# A Nanobody Meets a RelE-Domain Protein: Reading the Interface Side Chain by Side Chain

Some binding sites are greasy and some are charged. This one is both. Leucines, isoleucines and a phenylalanine sit among glutamates, arginines, a lysine and a histidine, so a binder has to bury hydrophobic surface without leaving charged or polar neighbours unsatisfied. A side chain that suits one part of the site may be a poor guest a few residues away.

The target is a bacterial RelE-domain-containing protein; RelE proteins are best known as the toxin halves of toxin–antitoxin pairs. The binder is a nanobody, a single antibody domain that reaches its target mainly through three loops, CDR1, CDR2 and CDR3. Nothing here was measured: structures and binding effects alike are computed predictions.

Target sequence: MTYKLVLSDEVRKQLKKMDKHVGLMLAKDMKKRLDGLTNPRQIGKALTGQFKGLWRYRVGSYRVICHIIDDELVVLALEVGHRKEIYK

Starting nanobody: QVQLQESGGGLVQAGGSLRLSCAASGSISRILMWGWYRQAPGKEREFVAAIIYVGIPEYADSVKGRFTISRDNAKNTVYLQMNSLKPEDTAVYYCAVLLFGRADYAYWGQGTQVTVSS

Co-folded model of the target and the binder:
């Protein structure tokens, strides 16, 4: 029983605005880290304790905001952002 | 900055319905998620419902099947249709918003009182 990574339209747009090689590598790294998880909450952090479905993940130099949809076994990537120096 | 204004609260008998609204104004970047929370006296604020920007709703187990969250993007407004209300739904209901680029910080409304009498 594993969760499938799904990229929202917003994330797809963000990846396309990046340098082509950076966007392709980030997409690959997100899939490697987030697709096929049995417990997606084990490796991420809740974005706020009261928004139970929103989680954040570290993928290299980027952070990814995801909605975990347990009924569908989906990790939906909603936004990617480059981590500032204070997050390194 | 974002200002949120809830409306639609009031007094209703058990089994009744109310529809809450929350309008966002100010300098709004794109909204990632709308949320509804509630707080009864002497209790912690608890999650009720949320809708993410792609339109997928999420509900607390206690309200599933009775409450429906929806939104009108043109009006920057979220709604909570509350049906089959119970006395335990009595609380102040708060609207919350998360914005793209700042999803770690929630903006909150002032709250609207909902009272369900038996």
């Amino acid at each position: 029983m594993t969760y499938k990574l799904v990229l929202s339209d917003e994330v797809r747009k963000q990846l396309k605005k990046m340098d082509k090689h950076v966007g392709l590598m980030l997409a690959k790294d997100m899939k490697k880290r987030l697709d096929g998880l049995t417990n997606p909450r084990q490796i991420g952090k809740a974005l706020t304790g009261q928004f139970k479905g929103l989680w954040r993940y570290r993928v290299g130099s980027y952070r990814v905001i995801c909605h975990i949809i347990d009924d569908e076994l989906v990790v939906l990537a909603l936004e990617v952002g480059h981590r500032k120096e204070i997050y390194k | 900055q974002v200002q949120l204004q809830e409306s639609g609260g009031g007094l209703v008998q058990a089994g009744g319905s109310l529809r809450l609204s929350c309008a966002a104004s100010g300098s709004i970047s794109r909204i990632l998620m709308w949320g509804w929370y509630r707080q009864a006296p002497g209790k912690e604020r608890e999650f009720v419902a949320a809708i993410i920007y792609v339109g997928i709703p999420e509900y607390a187990d206690s309200v599933k099947g009775r409450f429906t969250i929806s939104r009108d993007n043109a009006k920057n407004t979220v709604y909570l249709q509350m049906n089959s209300l119970k006395p335990e739904d009595t609380a102040v209901y708060y609207c919350a918003v998360l914005l793209f680029g700042r999803a770690d910080y929630a903006y909150w409304g002032q709250g609207t009182q909902v009272t369900v009498s038996s």

Residues are numbered sequentially along each chain, not by an antibody scheme. In the modelled starting complex, the binder's Arg30 forms a salt bridge with the target's Glu10, and its Asp104 does the same with Arg56 and Arg63. Between these charged anchors, Leu32, Met33 and Ile52 cover target residues that include Phe51, Leu54, His67 and Leu78. Each variant below is compared with the incumbent, the best design so far.

## CDR1 and CDR3 beside the glutamates

Which direction does the affinity for the target move with R30L/F100L/A103S?

Result: Downward, and by a large predicted margin. In the incumbent, Arg30 in CDR1 pairs with the target's Glu10, Phe100 in CDR3 lies against Glu10 and Glu79, and Ala103, also in CDR3, only skims Leu47. The variant gives no pose reliable enough to read new contacts from. Losing the positive charge opposite Glu10 probably hurts, but the three replacements come together, so none can be singled out. The incumbent stays.

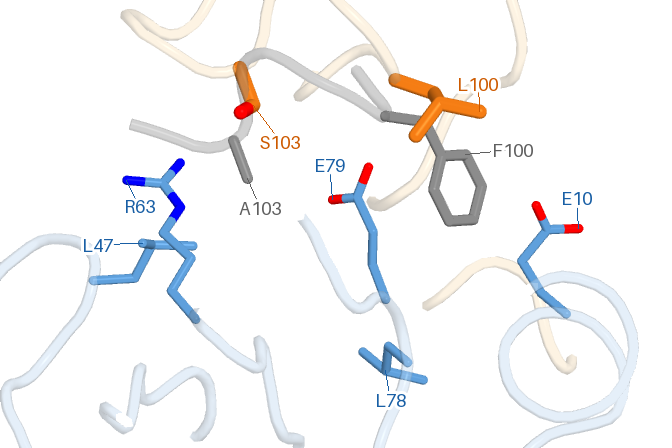
Close-up of A103S and F100L, with the variant laid onto the earlier design's pose, near target residues Glu10, Leu47, Arg63, Leu78 and Glu79; the old side chains are gray, the new ones orange and the target's residues blue. These views use one predicted model apiece and draw its polar contacts as dashes; the text goes by what most predictions agree on, which may be fewer bonds.

## The centre: CDR1 and CDR2 over the hydrophobic strands

Any binding penalty from M33W?

Result: None, and no bonus either; the prediction is about level. Met33 in CDR1 rests on the target's Phe51 and Leu54. Trp33 keeps both contacts and adds a side-chain hydrogen bond to the backbone of Lys52. Meanwhile the binder's Tyr53 loses its hydrogen bonds to Ser8 and to the backbone of Leu78. The likely reading is a trade, with new polar contacts offsetting lost ones. The incumbent keeps Met33.

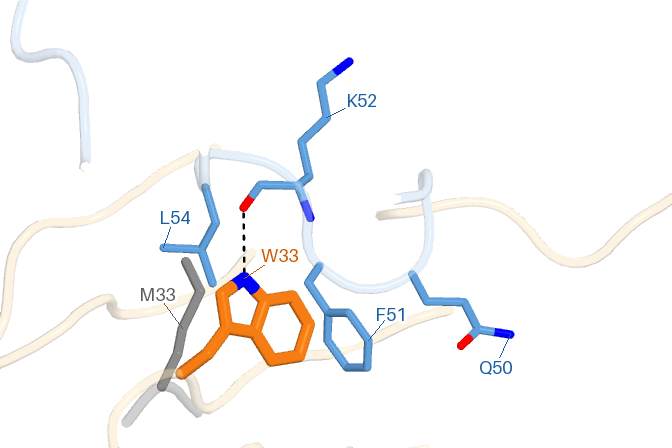
Close-up of M33W with target residues Gln50, Phe51, Lys52 and Leu54.

Can you please tell me, is the I52Y variant better, worse, or the same as the running best for binding the target?

Result: Worse, according to the prediction. Ile52 in CDR2 nestles against the target's His67 and Leu78. With tyrosine there, the model no longer settles on a dependable pose, so any replacement contacts are unknown. Tyrosine is much bulkier than isoleucine, and its size may be the difficulty in this central spot. Ile52 remains.

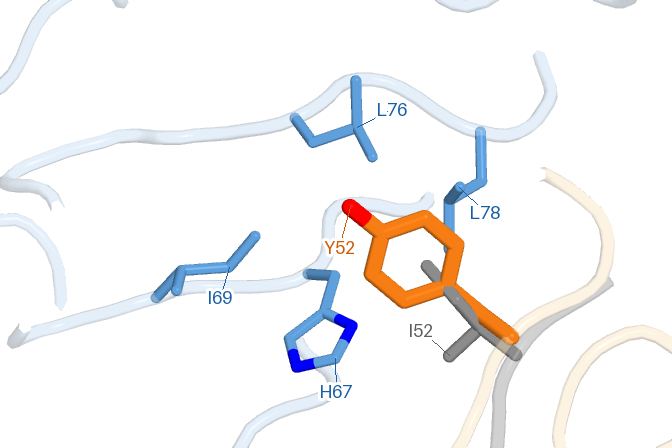
Close-up of I52Y with target residues His67, Ile69, Leu76 and Leu78.

## CDR3, from its base to the arginine pair

I would like to ask, if you don't mind, whether L98G is bad news for the binding of the binder.

Result: Yes, it's bad news, with a large predicted loss. Leu98 in CDR3 makes only light contact with the target's Leu47 and Leu54, and the glycine variant has no trustworthy pose. Glycine removes the hydrophobic side chain altogether and makes the backbone more flexible, either of which could unsettle the loop. The light contacts alone do not account for so large a drop. Leu98 stays.

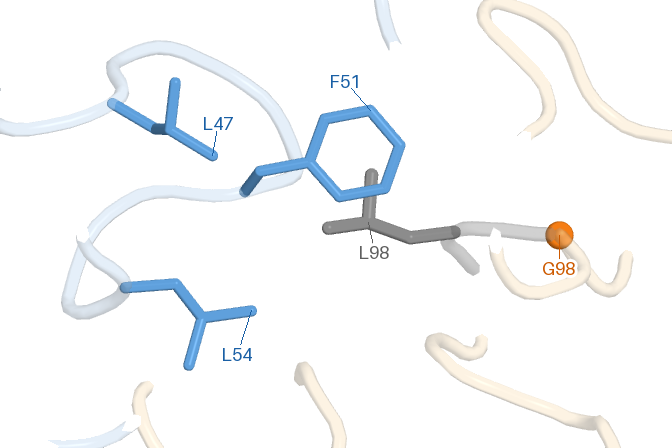
Close-up of L98G with target residues Leu47, Phe51 and Leu54.

Which direction does the affinity for the target move with A96F?

Result: Downward, again by a large predicted margin. Ala96 sits in CDR3 and has no steady contact with the target in the incumbent, so no lost contact explains the fall. The variant's pose is too uncertain to interpret. Phenylalanine is far larger than alanine, and crowding is a plausible cause. The incumbent is unchanged.

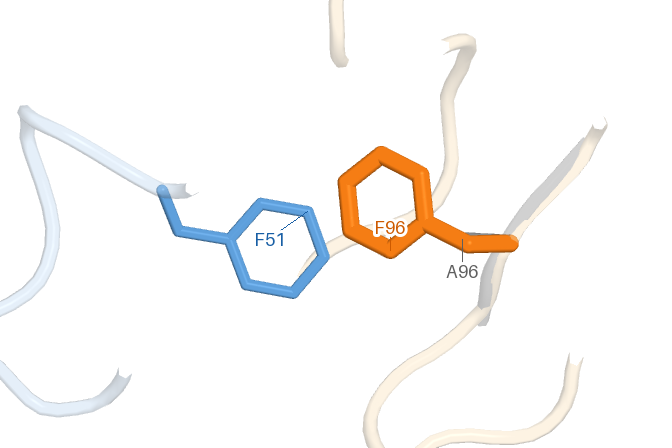
Close-up of A96F, with the variant laid onto the earlier design's pose, near target residue Phe51.

Any binding penalty from D104Y?

Result: None, and no bonus either, as far as the prediction can tell. This is a surprise on paper: Asp104 in CDR3 forms a salt bridge with the target's Arg56 and Arg63, and tyrosine cannot replace that charge. Tyr104 instead brushes Thr48, Arg56, Arg63 and Ile86. Perhaps these light contacts make up for the lost charge pairing, but the contacts do not settle it. Asp104 is retained.

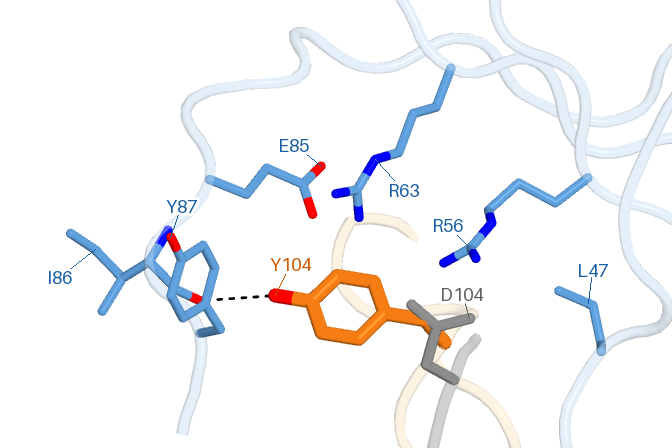
Close-up of D104Y with target residues Leu47, Arg56, Arg63, Glu85, Ile86 and Tyr87.

## Where CDR2 and CDR3 share the surface

Can you please tell me, is the I52L/L98I/F100W variant better, worse, or the same as the running best for binding the target?

Result: Worse, by prediction. The incumbent's Ile52 covers the target's His67 and Leu78, Leu98 lightly touches Leu47 and Leu54, and Phe100 lies against Glu10 and Glu79. All three replacements are hydrophobic for hydrophobic, yet the model finds no dependable pose. Shape may matter here as much as greasiness, though the trio cannot be untangled. The incumbent holds.

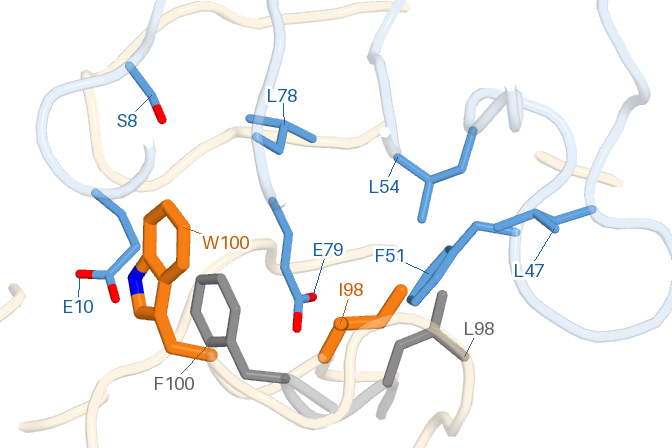
Close-up of F100W and L98I with target residues Ser8, Glu10, Leu47, Phe51, Leu54, Leu78 and Glu79.

I would like to ask, if you don't mind, whether I52N is bad news for the binding of the binder.

Result: No, it's good news, and the predicted gain is large. Ile52 in CDR2 touches the target's His67 and Leu78 through hydrophobic surface alone. Asn52 still rests on Leu78 but now hydrogen-bonds to His67. Elsewhere, the binder's Leu32 gains contact with Glu79, and its Phe47 with Lys52. The simplest inference is that a polar side chain suits His67 better than a purely greasy one. I52N is carried forward, and the incumbent now has Asn52.

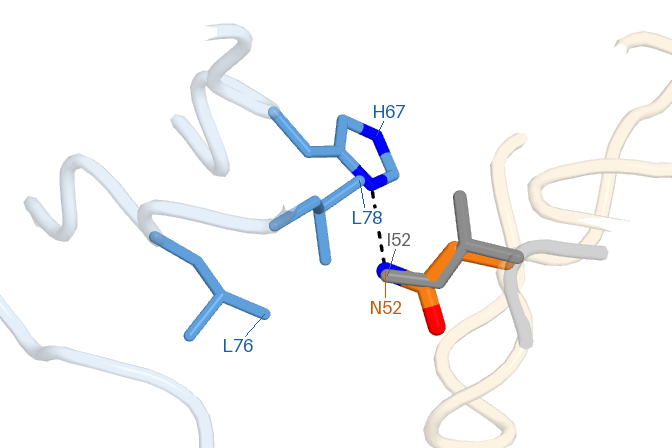
Close-up of I52N with target residues His67, Leu76 and Leu78.

## CDR3's glycine and the outer part of CDR2

Which direction does the affinity for the target move with G101L?

Result: Downward, with a large predicted loss. Gly101 in CDR3 uses its own backbone to hydrogen-bond the target's Glu79. Once leucine is there, no reliable pose emerges, so the fate of that bond is unknown. Glycine has no side chain, and the added bulk may be what this position cannot accommodate. Gly101 stays.

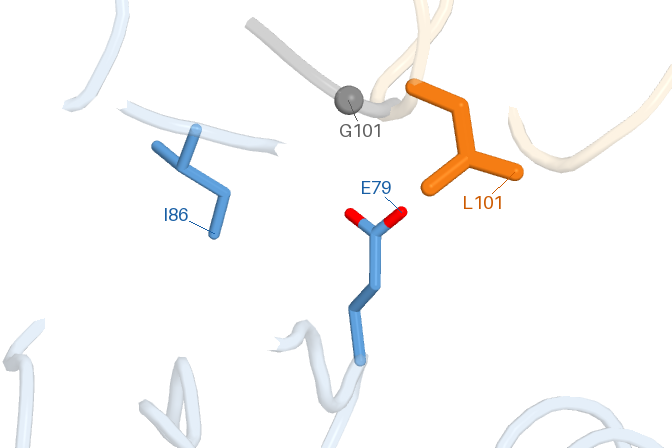
Close-up of G101L with target residues Glu79 and Ile86.

Any binding penalty from V54L?

Result: Yes, a plain one is predicted. Val54 in CDR2 lightly touches the target's Ser8, Leu76 and Leu78, whereas Leu54 settles against Ser8. The binder's Ala103 gains contact with Leu47, but Leu32 loses Glu79, Phe100 loses Glu10 and Asp104 loses Tyr87. The larger hydrophobic side chain seems to gain too little beside polar Ser8 to repay those losses. The incumbent keeps Val54.

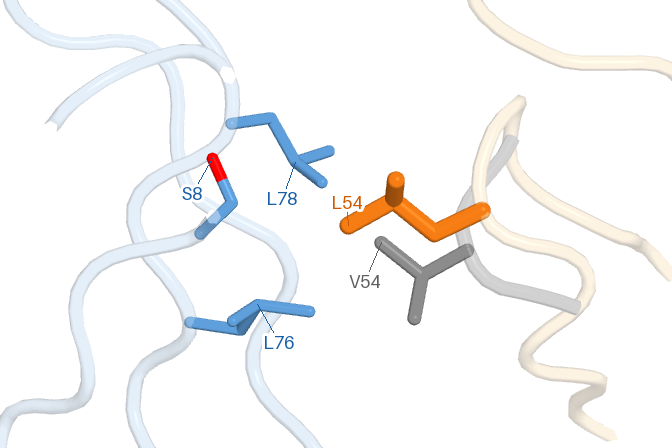
Close-up of V54L with target residues Ser8, Leu76 and Leu78.

Can you please tell me, is the N52T/I56V/R102D variant better, worse, or the same as the running best for binding the target?

Result: Worse, and by a wide predicted margin. In CDR2, the incumbent's Asn52 hydrogen-bonds to the target's His67 and rests on Leu78, while Ile56 covers Ile69. Arg102 in CDR3 merely grazes Ile86. The variant has no well-defined pose. Threonine and valine are both smaller than the residues they replace, so lost reach is one possibility, but R102D also reverses a charge and the effects cannot be separated. Nothing is carried forward.

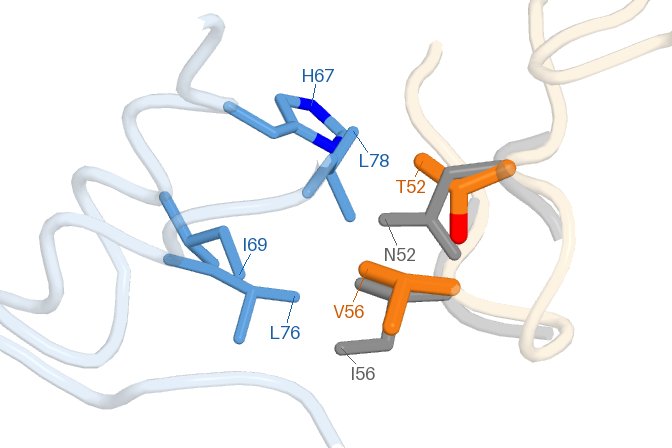
Close-up of N52T and I56V, with the variant laid onto the earlier design's pose, near target residues His67, Ile69, Leu76 and Leu78.

## CDR1 and CDR3 side by side

I would like to ask, if you don't mind, whether L32F/G101V/R102I is bad news for the binding of the binder.

Result: Yes, it's bad news; the predicted loss is large. Leu32 in CDR1 starts on the target's Leu78 and Glu79, and Phe32 adds Leu54 and Ile65. In CDR3, Val101 keeps the backbone hydrogen bond to Glu79 and gains Phe51 and Ile65. Arg102 had only grazed Ile86, while Ile102 covers Arg63, Ile65, Glu79, Val80 and Gly81 and adds its own backbone hydrogen bond to Glu79. The list of contacts grows, but the binder sits in a different pose, and the contacts do not explain why it is predicted to bind less well. The incumbent stays.

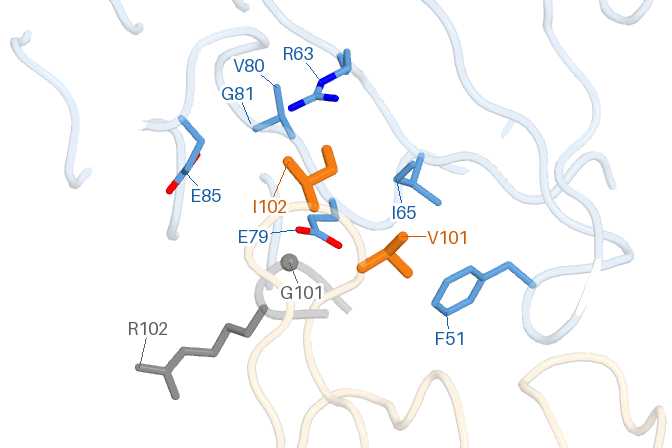
Close-up of R102I and G101V, with the old binder laid onto the new pose, near target residues Phe51, Arg63, Ile65, Glu79, Val80, Gly81 and Glu85.

Which direction does the affinity for the target move with L32F/M33L/F100L?

Result: Downward, a large drop by prediction. In the incumbent, CDR1's Leu32 contacts the target's Leu78 and Glu79, and its neighbour Met33 covers Phe51, Leu54 and His67. Phe100 in CDR3 lies against Glu10 and Glu79. The variant's pose is not dependable. Every replacement is again hydrophobic, so altered size and shape are the likelier trouble, with no way to say at which position. All three originals remain.

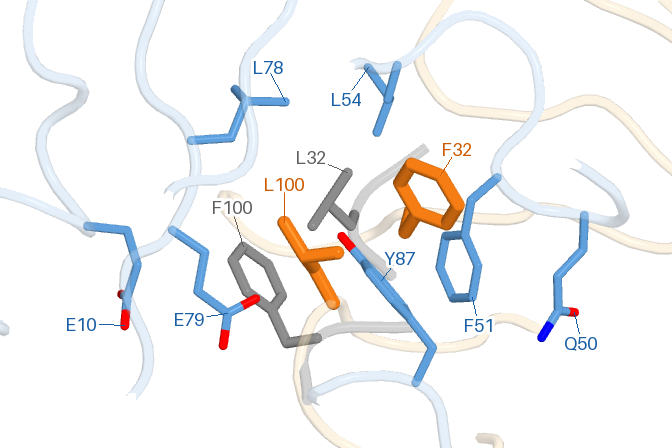
Close-up of F100L and L32F with target residues Glu10, Gln50, Phe51, Leu54, Leu78, Glu79 and Tyr87.

Any binding penalty from M33A/V54L/R102N?

Result: None; it's a bonus, with a plain predicted gain. Met33 covers the target's Phe51, Leu54 and His67, while the smaller Ala33 keeps only Phe51. Leu54 now rests on Leu76 and Leu78, which Val54 had touched lightly along with Ser8. Asn102 grazes Arg63 where Arg102 had grazed Ile86. The binder's Leu32 gains Ile65, and its Tyr37 gains contact with Gly49 and a side-chain hydrogen bond to that residue's backbone. Contacts from Ala50 to Phe51 and from Asp104 to Tyr87 disappear.

V54L alone was predicted to hurt, so the gain must depend on M33A, R102N or the combination. Perhaps the smaller Ala33 gives its neighbours room to resettle. All three replacements are carried forward, alongside Asn52.

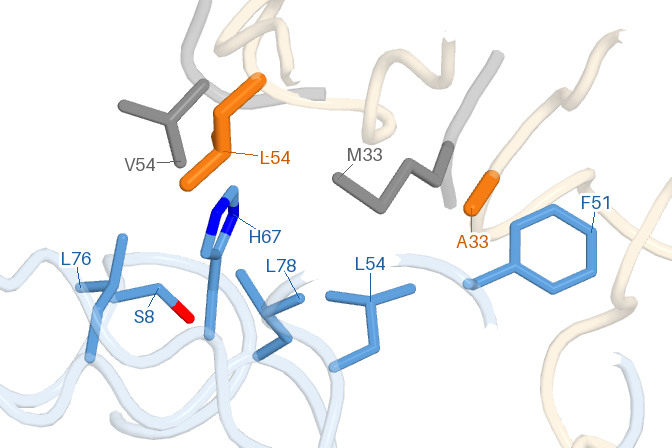
Close-up of M33A and V54L with target residues Ser8, Phe51, Leu54, His67, Leu76 and Leu78.

Can you please tell me, is the L32I/A96G/L98I variant better, worse, or the same as the running best for binding the target?

Result: Worse, with a large predicted loss. In the new incumbent, Leu32 in CDR1 reaches the target's Ile65 and Glu79, while CDR3's Ala96 and Leu98 both rest on Phe51. The variant leaves no pose worth interpreting. Even these small changes in hydrophobic shape may disturb the fit, but the three cannot be told apart. The incumbent is unchanged.

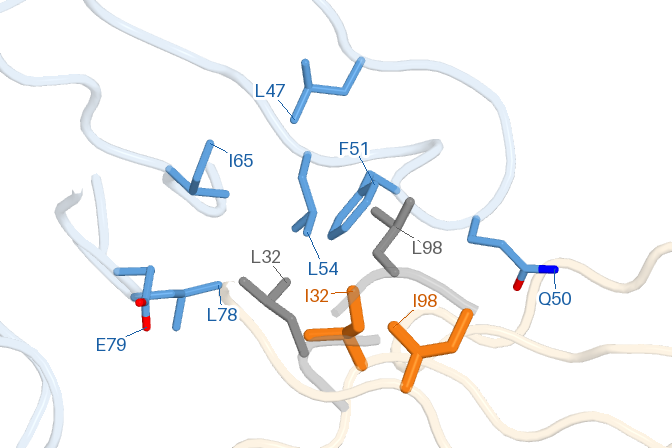
Close-up of L32I and L98I with target residues Leu47, Gln50, Phe51, Leu54, Ile65, Leu78 and Glu79.

## The far side of CDR3 and the end of CDR2

I would like to ask, if you don't mind, whether Y105R is bad news for the binding of the binder.

Result: No, it's good news, with a plain predicted gain. Position 105 lies in CDR3, yet neither Tyr105 nor Arg105 makes steady contact with the target. The replacement swaps an aromatic ring for a positive charge, but the contacts offer no explanation for the improvement. Y105R joins the incumbent all the same.

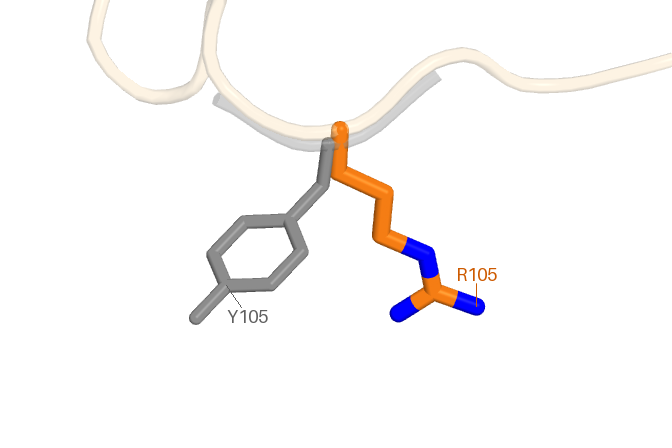
Close-up of Y105R, where no target residue is close enough to be drawn.

Which direction does the affinity for the target move with Y59K?

Result: Nowhere; it stays put, by prediction. Tyr59 in CDR2 hydrogen-bonds to the target's Lys52 through its own backbone, and Lys59 does the same. Since the contact does not rely on the side chain, it makes sense that changing the side chain matters little. The incumbent keeps Tyr59.

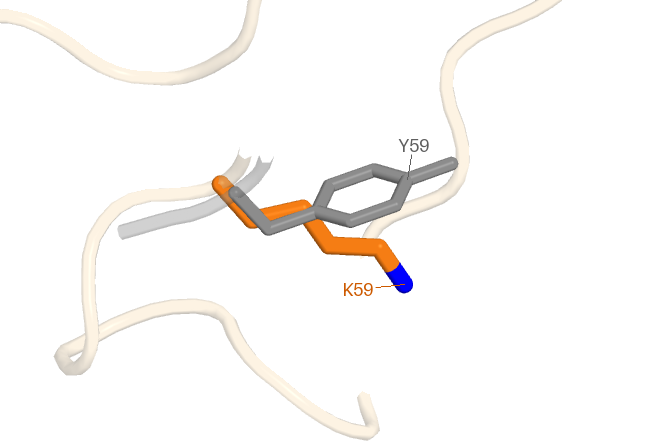
Close-up of Y59K, where no target residue is close enough to be drawn.

Any binding penalty from G101R?

Result: Yes, a penalty, and a large one is predicted. The backbone hydrogen bond from CDR3's Gly101 to the target's Glu79 is gone, and Arg101 only brushes Tyr87 and Lys88. A bulky, positively charged side chain near a lysine is a poor exchange for that bond. Gly101 remains.

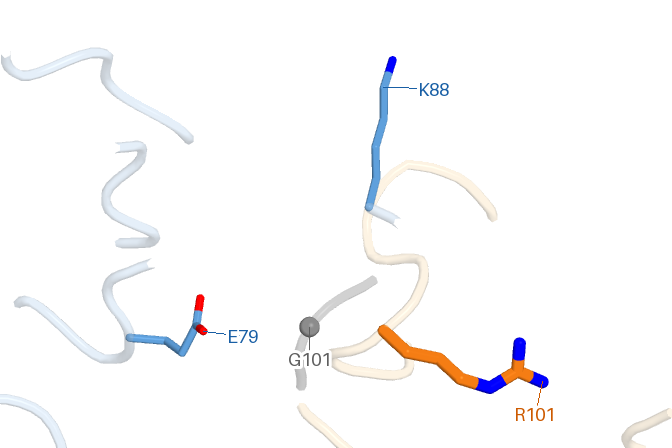
Close-up of G101R with target residues Glu79 and Lys88.

Can you please tell me, is the N52L variant better, worse, or the same as the running best for binding the target?

Result: Worse, and by a wide predicted margin. CDR2's Asn52 hydrogen-bonds to the target's His67 and rests on Leu78. Leu52 lies on Leu54 and His67 but cannot form the hydrogen bond. The binder's Tyr53 also loses its bond to Ser8. Tyr37 exchanges its contact with Gly49 for a hydrogen bond to the backbone of Gln50, Leu32 shifts from Glu79 to Leu78, and Phe100 gains Leu78. The added hydrophobic contact apparently does not repay the lost polar ones. Asn52 stays.

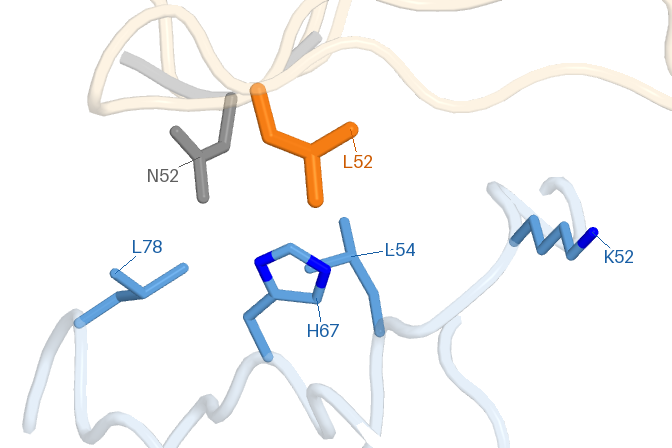
Close-up of N52L with target residues Lys52, Leu54, His67 and Leu78.

## The design that stands

The overall best is the incumbent carrying M33A, I52N, V54L, R102N and Y105R. It is predicted to bind far better than the starting nanobody, and its modelled interface is a confident one.

Best design: QVQLQESGGGLVQAGGSLRLSCAASGSISRILAWGWYRQAPGKEREFVAAINYLGIPEYADSVKGRFTISRDNAKNTVYLQMNSLKPEDTAVYYCAVLLFGNADRAYWGQGTQVTVSS

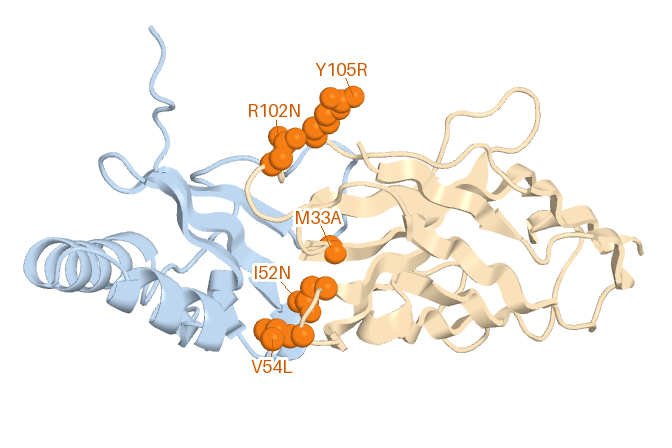
The whole final complex, with the target in pale blue, the binder in pale orange and the side chains that differ from the start shown as orange spheres.

## What this target wants from a binder

The clearest preference is at position 52, where the predictions favor asparagine, a compact polar residue that can hydrogen-bond to His67 while resting on Leu78. Isoleucine, tyrosine and leucine all fare worse there. Threonine appears only in a losing combination, so its own effect is unknown.

Position 101 favors glycine, whose backbone bonds to Glu79. Leucine and arginine are each predicted to cost a great deal, and valine appears only in a losing trio. Position 96 favors something small: phenylalanine fares badly, while glycine remains untested on its own. Position 98 needs more than glycine, and leucine is the safe choice, since isoleucine was seen only in losing groups.

Around the charges, Arg30 opposite Glu10 and Asp104 opposite Arg56 and Arg63 are sensible pairings. Yet tyrosine at 104 came out level in the starting design, so that acid may not be essential. Leu32 and Phe100 cover hydrophobic and acidic neighbours, and every variant that changed them lost, though always in company.

Other positions depend on context. Leucine at 54 is predicted to hurt alone but belongs to a winning trio with Ala33 and Asn102. Tryptophan at 33 was neutral in the starting design. Lysine at 59 is tolerated, and arginine at 105 helps for reasons the contacts do not show.

What the predictions advise against is bulk at 96 or 101, a purely greasy side chain at 52, and trust in contact counts: one variant gained many contacts in a new pose and was still predicted to bind far less well.